Student: The target is a cupin domain-containing protein from Alphaproteobacteria.

Target sequence: MTMADEGGGSSTTVLLKATSSWNDLKYTSYPAGQPELTTVRMTIPANSKLNWHKHLMPNTAYIVSGELTIEERDTGRKATYHAGQSLAESVDNVHRGATGKEPVVVIVTYAGVQGQPLSVPVHD

Starting nanobody, numbered sequentially: EVQLVESGGRLVRTGGSLRLSCAASGFTVSKAYMGWFRQAPGKEREVVAAIRGGDGSTWHADSVKGRFTISRDNAKNTVYLQMNSLKPEDTAVYYCAATRYDTWPPGDRFYWGQGTQVTVSS

Predicted complex (target, then binder):
Amino acid sequence: MTMADEGGGSSTTVLLKATSSWNDLKYTSYPAGQPELTTVRMTIPANSKLNWHKHLMPNTAYIVSGELTIEERDTGRKATYHAGQSLAESVDNVHRGATGKEPVVVIVTYAGVQGQPLSVPVHD
Amino acid sequence: EVQLVESGGRLVRTGGSLRLSCAASGFTVSKAYMGWFRQAPGKEREVVAAIRGGDGSTWHADSVKGRFTISRDNAKNTVYLQMNSLKPEDTAVYYCAATRYDTWPPGDRFYWGQGTQVTVSS
Repeated sequence: MTMADEGGGSSTTVLLKATSSWNDLKYTSYPAGQPELTTVRMTIPANSKLNWHKHLMPNTAYIVSGELTIEERDTGRKATYHAGQSLAESVDNVHRGATGKEPVVVIVTYAGVQGQPLSVPVHD
Repeated sequence: EVQLVESGGRLVRTGGSLRLSCAASGFTVSKAYMGWFRQAPGKEREVVAAIRGGDGSTWHADSVKGRFTISRDNAKNTVYLQMNSLKPEDTAVYYCAATRYDTWPPGDRFYWGQGTQVTVSS
């Protein structure tokens, strides 16, 4: 007989623990400066490809709904994530997200510096 | 209609200074995320400085920190890039960019000027 519940009805599941991005690029350090965490909720329409871009800081994404495919520009590597999964995105490496026949809702948290752009567009 | 018009690019000697201007219309610069990008021949366009709407927090890339300063004049709806201690590697076309939101979302709704050439000679 257990006299008390283990954890009292709470539980913990690790969704992400990473020292490298999904595409095996090792994180080196957090950016120097006044830390500023930013969490955004992003809605991506179905049948979409976002533009190529990069981030200057470590960031994580959690898929709330739908299916998101991330593509690395220079290698063509892809990875696909479903609702309930998290991923570690690359720093200073050009990538984009794409959706299939369903829209995607994703929560992204950036570990940046006050005033720093969360993403940098890439032309050409 | 959103428009960004850069001016002030010219030929300068190494060690010199230059101020670029970006006159904005169709939106209020103090409510936008504004940035300066540069593109040297054969290189990808890179962000060198940014200023955030609202609180006016600024950020500068490490390659220009201490030498370049972004600022804005809300009354003139204009953003500036003060460039000091110029080096030959600063030679590029400089672009003003804006998004209407407090963050730079991936890939959509960036507005660009036509660019202004800065050339730094030995």

All structures and binding outcomes here are computed, and none is measured.

Is the W59S+T103W mutant a poorer binder than the starting design?

Tutor: Yes, it is predicted to be far poorer. The binder's W59, in CDR2, rests against target L56, G115, Q116 and P117, while T103, in CDR3, lies on target L118. With a broad ring removed at one site and added at the other, the mutant finds no reliable binding position. Either replacement could be responsible, and the starting design remains the running best.

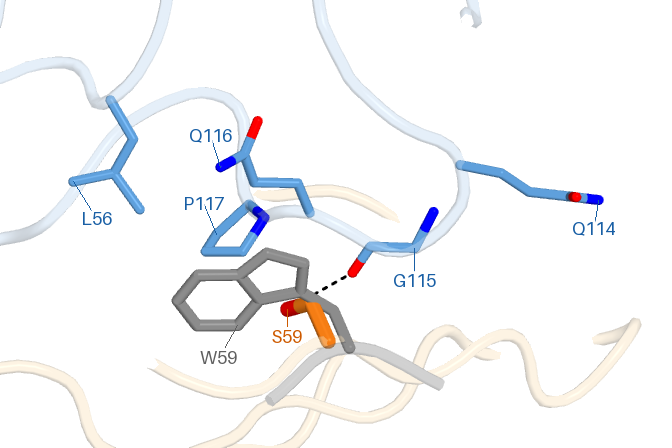
W59S near target L56 and Q114 to P117, with the old side chain in gray, the new one in orange and target residues in blue. Here and below, any dashes link polar atoms that lie close in one sampled model; the description keeps to bonds found in a majority of the models.

Student: If we make W59L+W104V, do we lose affinity?

Tutor: Yes, predicted affinity falls steeply. The binder's W104, in CDR3, touches target P117 and P121, and its backbone hydrogen-bonds to target S119. With both tryptophans reduced to smaller aliphatic residues, no convincing complex forms. Lost packing surface is a plausible cause.

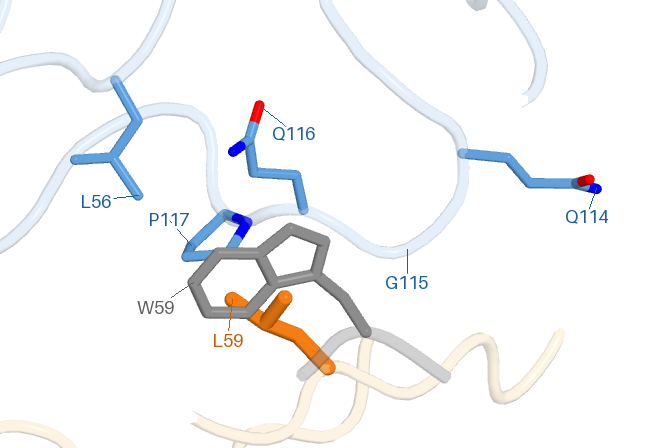
W59L from the double mutant, beside target L56 and Q114 to P117.

Student: Is binding enhanced by Y33N+R52I+P106L?

Tutor: No, it is greatly diminished in the model. In CDR1, N33 loses the tyrosine's hydrogen bonds to the backbone of target G115 and Q116. In CDR2, I52 touches target G115 but cannot replace the arginine's salt bridge to target E36. In CDR3, L106 meets target M42 and H53 as proline does, although binder T103 and W104 lose contacts. The missing polar links may explain the drop, but their share is uncertain.

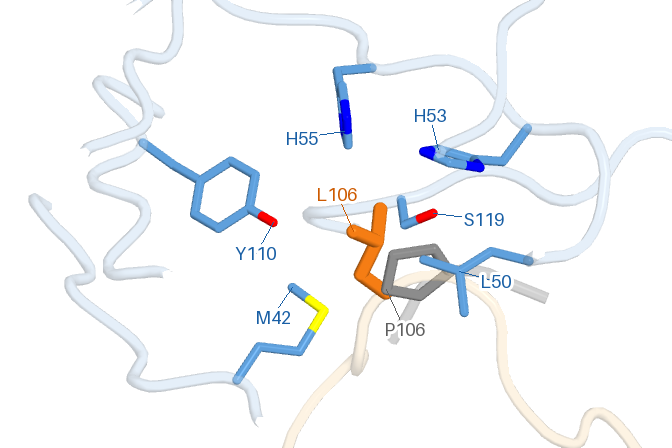
P106L among target M42, L50, H53, H55, Y110 and S119.

Student: Say we engineer Y33F into the binder. Gain, loss, or no real change?

Tutor: No real change is predicted, so tyrosine stays. Removing its hydroxyl ends the hydrogen bonds to target G115 and Q116, while the remaining ring settles against target P117. Aromatic rings pair well with proline, which may compensate.

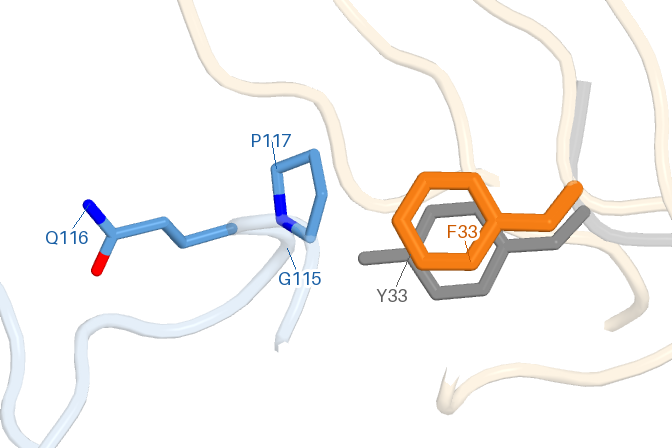
Y33F beside target G115, Q116 and P117.

Student: Is W59L alone a poorer binder than the running best?

Tutor: Yes, far poorer by prediction, with no dependable placement on the target. This replacement is therefore enough to cause a large loss by itself. Leucine is hydrophobic too, so the likely requirement is tryptophan's wide, flat ring, which spans target L56 and the loop from G115 to P117.

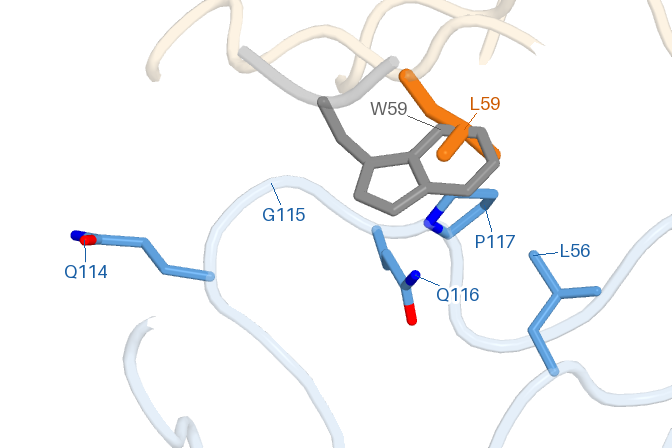
W59L alone, with target L56 and Q114 to P117.

Student: If we make T103N, do we lose affinity?

Tutor: No, computed affinity is kept. Asparagine, another small polar residue, leans on target L118 as threonine does, and binder Y33 picks up contact with target P117. With no clear advantage, the replacement is not adopted.

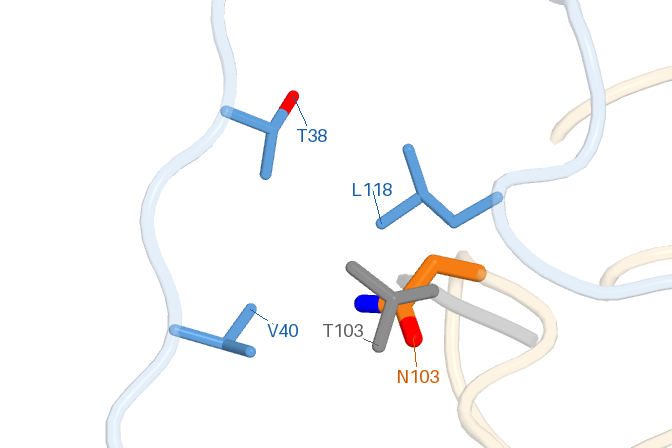
T103N near target T38, V40 and L118.

Student: Does D108N enhance binding?

Tutor: No, modelled binding is essentially unaltered. This CDR3 residue only grazes target N51 in either form, so its negative charge seems to matter little. The starting design still stands.

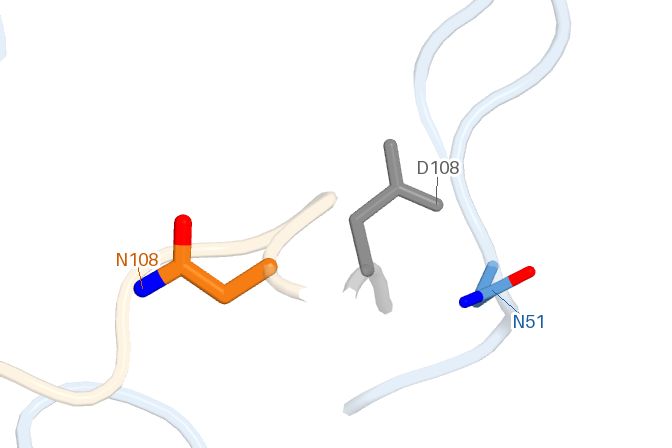
D108N beside target N51.

Student: Say we introduce S57A. Gain, loss, or no real change?

Tutor: A predicted gain, and this mutant becomes the running best. The binder's S57, in CDR2, sits against target Q114 and hydrogen-bonds to it. Alanine lacks the hydroxyl and only brushes target Q114 and G115, and binder T103 also loses its contact with target L118. These contacts do not explain the improvement.

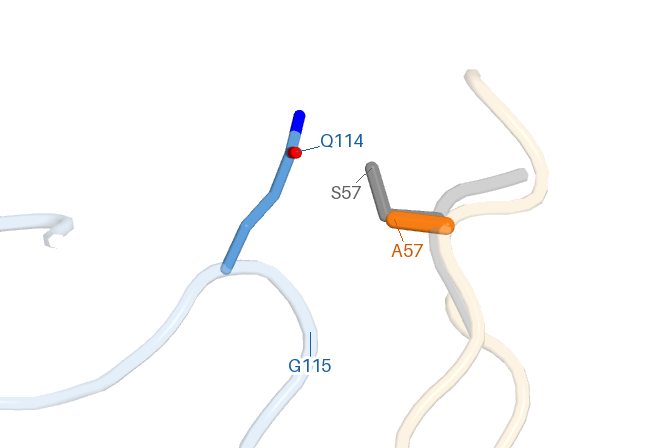
S57A next to target Q114 and G115.

Student: Is R52N+G107N a poorer binder than the running best, which now carries A57?

Tutor: Yes, it is expected to be poorer. The binder's long, positive R52 pairs with target E36, whereas the short, neutral N52 merely skims target G115. In CDR3, glycine at 107 hardly meets target N51, and asparagine adds only a faint touch on target L50. Some packing shifts elsewhere, but the broken salt bridge is the likeliest cause, though it is not isolated.

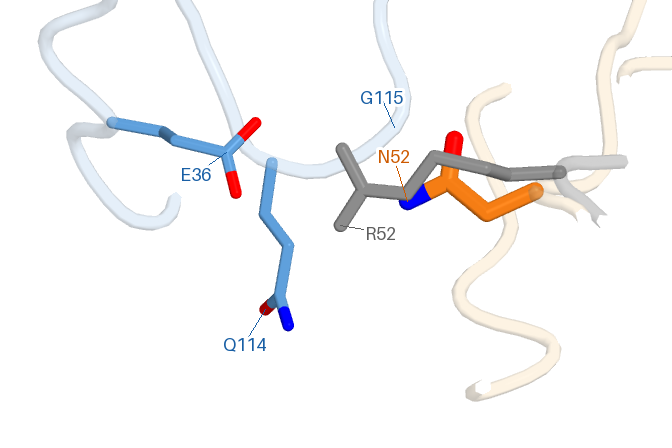
R52N with target E36, Q114 and G115.

Student: If we make D55N+P106A, do we lose affinity?

Tutor: Yes, predicted affinity falls. In the running best, binder P106 nestles against target L50, H53 and S119, while the smaller alanine makes no lasting contact. In CDR2, D55N gives up a marginal touch on target Q114, and binder R45 also loses its hydrogen bond to target H123. Proline's packing or its stiffening of the loop may be what is missed, though D55N could contribute.

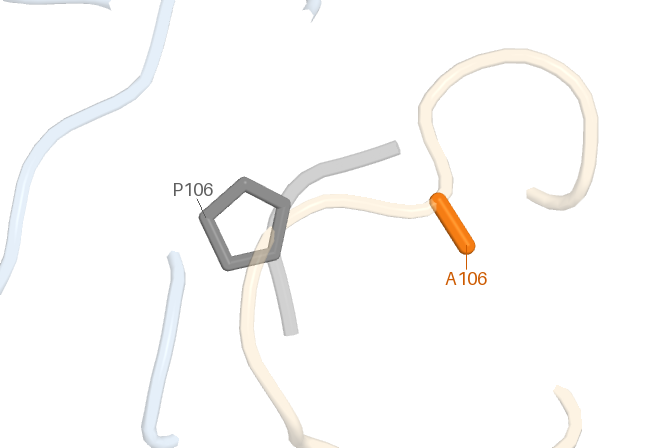
P106A, with the old binder laid onto the new pose and no target residue near enough to draw.

Student: Is binding enhanced by W104F+P105Y?

Tutor: Yes, it is enhanced in the prediction, and both replacements join A57 in the running best. Binder F104 gives up tryptophan's contact with target P117 but keeps the backbone-to-backbone hydrogen bond with target S119. Where binder P105 scarcely reaches target M42 and S119, Y105 lies against target V40 and L118. Among other shifts, binder T103 gains a hydrogen bond to the target's L118 backbone, and binder Y33 loses its bond to target Q116. Covering hydrophobic side chains with the new tyrosine plausibly helps, but the credit belongs to the pair.

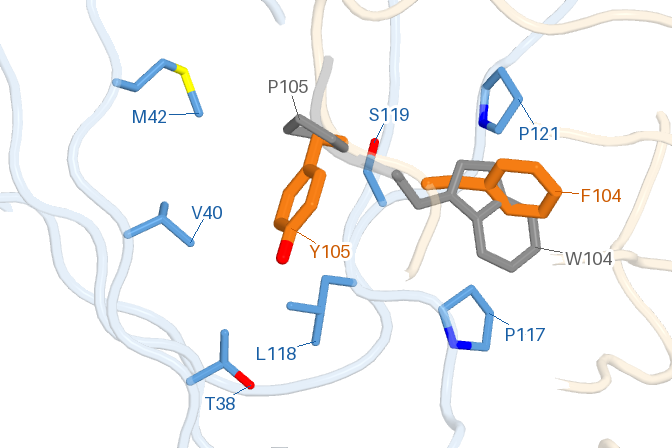
W104F+P105Y near target V40, M42, P117, L118, S119 and P121.

Student: Say we engineer T28S+F104W into that design. Gain, loss, or no real change?

Tutor: A computed loss, so F104 stays. Binder position 28, in CDR1, has no stable contact either way. The restored W104 presses on target S119 and P121 but lacks the backbone hydrogen bond to S119. The bulkier ring may seat the loop differently in this particular mutant, though an indirect effect of T28S cannot be excluded.

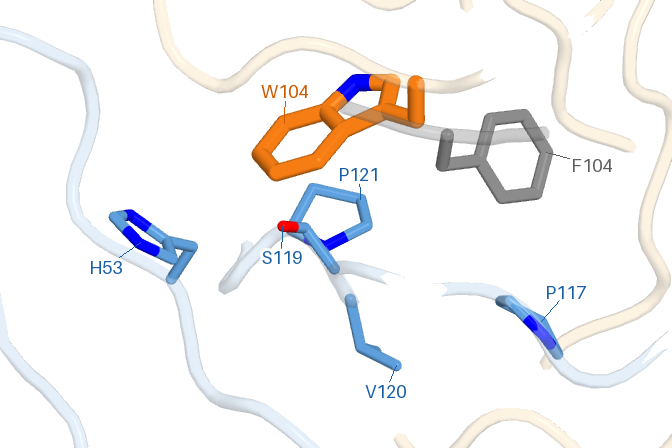
F104W among target H53, P117, S119, V120 and P121.

Student: Is Y33F+T103N+D108S a poorer binder than the running best?

Tutor: No, it is predicted to be better, and all three replacements are carried forward. Binder F33 trades a hydrogen bond to target G115 for packing there, and stays on target P117. Binder N103 keeps threonine's interactions with target L118, adding a hydrogen bond to the target's Q116 backbone and contact with P117. Binder position 108 stays clear of the target.

Y33F and T103N are each neutral in the starting design, so any benefit from them may depend on each other or on the remodelled CDR3. D108S could also play a part.

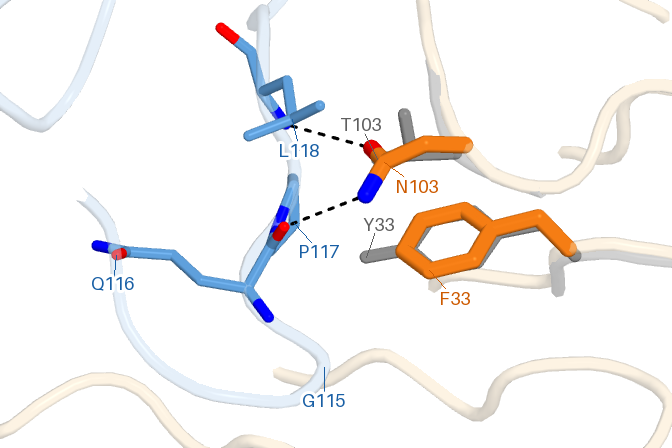
T103N and Y33F along target G115, Q116, P117 and L118.

Student: If we make F33Y+F104W, do we lose affinity?

Tutor: No, modelled affinity is kept, and the running best is unchanged. Binder Y33 regains hydrogen bonds to the backbone of target G115 and Q116. Binder W104 touches target P117 and, this time, preserves the backbone-to-backbone bond with target S119. That suggests the backbone pairing matters more than which ring sits there.

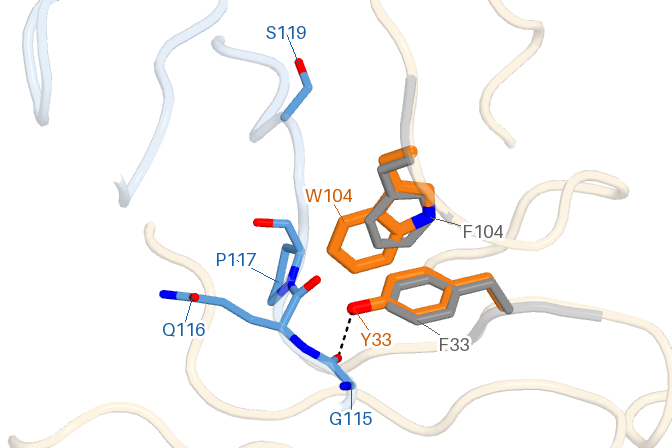
F33Y+F104W beside target G115, Q116, P117 and S119.

Student: Is binding enhanced by G54S?

Tutor: No, it is essentially unaltered in the model, so glycine stays. Neither residue at this CDR2 position engages the target consistently, which probably leaves the added hydroxyl without a partner there.

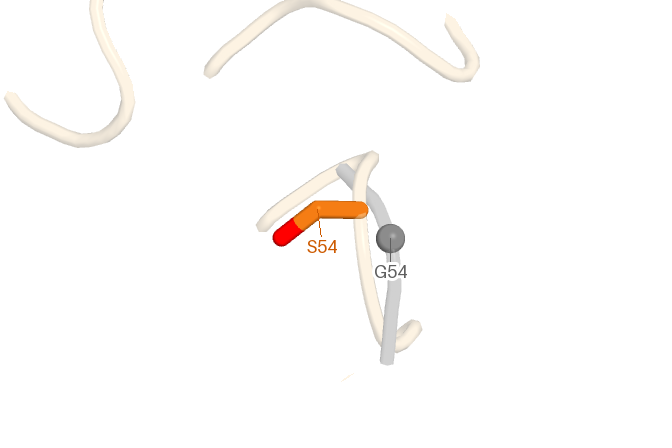
G54S, with no target residue close enough to show.

Student: Say we introduce R52L+Y105W+P106K. Gain, loss, or no real change?

Tutor: A large predicted loss, with no credible bound arrangement. Leucine cannot form the salt bridge to target E36, tryptophan enlarges the ring facing target V40 and L118, and lysine puts a flexible, charged chain where proline fits against target M42, H53 and S119. Any of these could do harm.

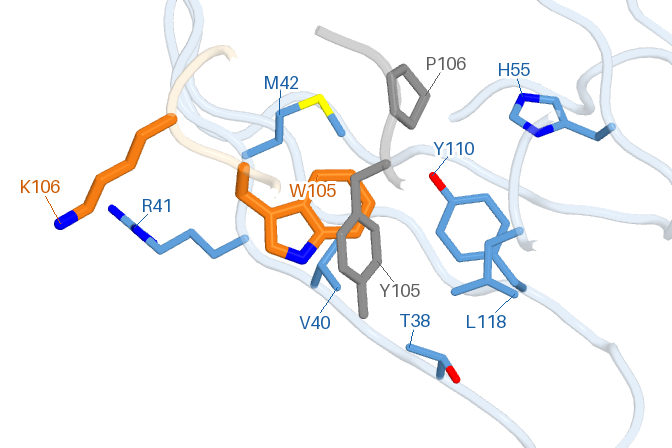
Y105W and P106K, with the mutant laid onto the earlier design's pose, near target V40, M42, H55, Y110 and L118.

Student: Is Y101G a poorer binder than the running best?

Tutor: No, it is predicted to be equivalent, and is not adopted. Although binder position 101 is in CDR3, neither tyrosine nor glycine holds a contact with the target. Nearby, binder Y105 gains contact with target Y110 while binder P106 loses target M42. The ring at 101 appears dispensable for binding.

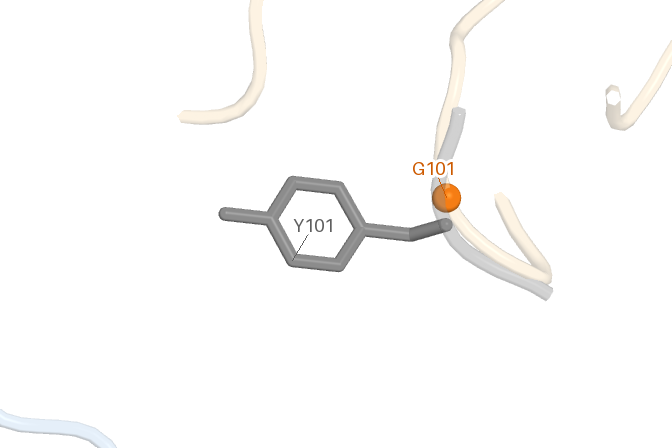
Y101G, with no target residue within drawing range.

Student: If we make K31S+G54S+F104M, do we lose affinity?

Tutor: No, expected affinity is kept, without improving on the running best. Binder positions 31, in CDR1, and 54 stay off the target before and after. Binder M104 retains the backbone-to-backbone bond with target S119, though another hydrogen bond to that residue goes. An aromatic ring seems unnecessary at 104 in this setting.

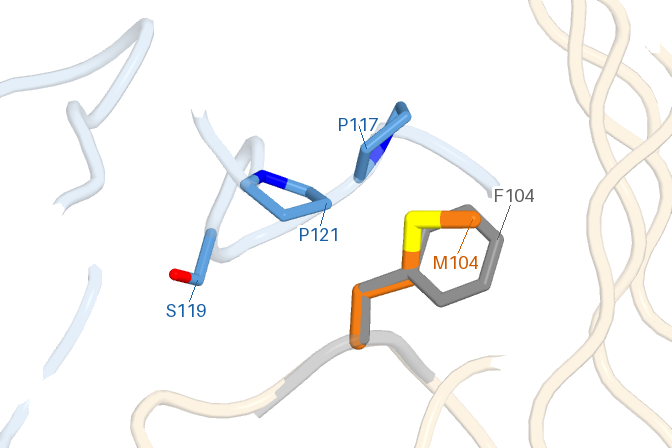
F104M near target P117, S119 and P121.

Student: Which design is best overall?

Tutor: The one carrying Y33F+S57A+T103N+W104F+P105Y+D108S. It is predicted to bind far better than the starting design, with a confidently modelled interface.

Its sequence: EVQLVESGGRLVRTGGSLRLSCAASGFTVSKAFMGWFRQAPGKEREVVAAIRGGDGATWHADSVKGRFTISRDNAKNTVYLQMNSLKPEDTAVYYCAATRYDNFYPGSRFYWGQGTQVTVSS

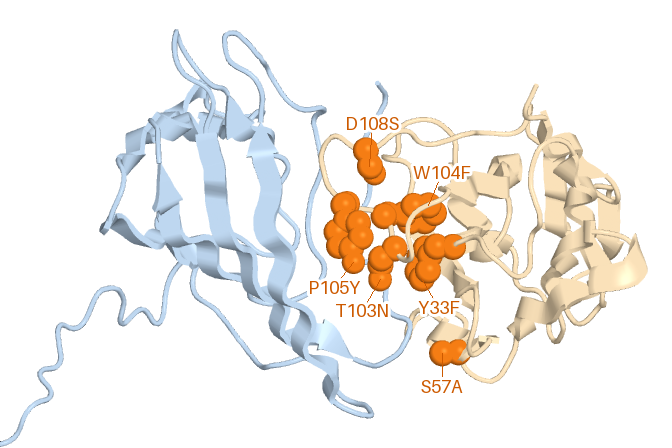
The whole final complex, with the target in pale blue, the binder in pale orange and side chains that differ from the start as orange spheres.

Student: What does this target want from a binder?

Tutor: The predictions favor covering the target's loop from Q114 to P121 with nonpolar side chains while hydrogen-bonding to its backbone. On the binder, that means tryptophan at 59, phenylalanine or tyrosine at 33, and alanine over serine at 57. Framework residues F37, V47 and W112, with F110 of CDR3, enclose target V120 and P121. Binder R52 and E44 supply salt bridges to target E36 and R73, respectively.

In CDR3, the favored combination has asparagine at 103 reaching the target backbone, phenylalanine or methionine at 104 with its backbone paired to target S119, tyrosine at 105 over target V40 and L118, and proline at 106 against target H53.

The clearest thing to avoid is shrinking binder W59. Mutants that replace binder R52 or P106 also lose predicted affinity, though always alongside other replacements. Single replacements at binder positions 54, 101 and 108, which have little or no contact with the target, make little computed difference.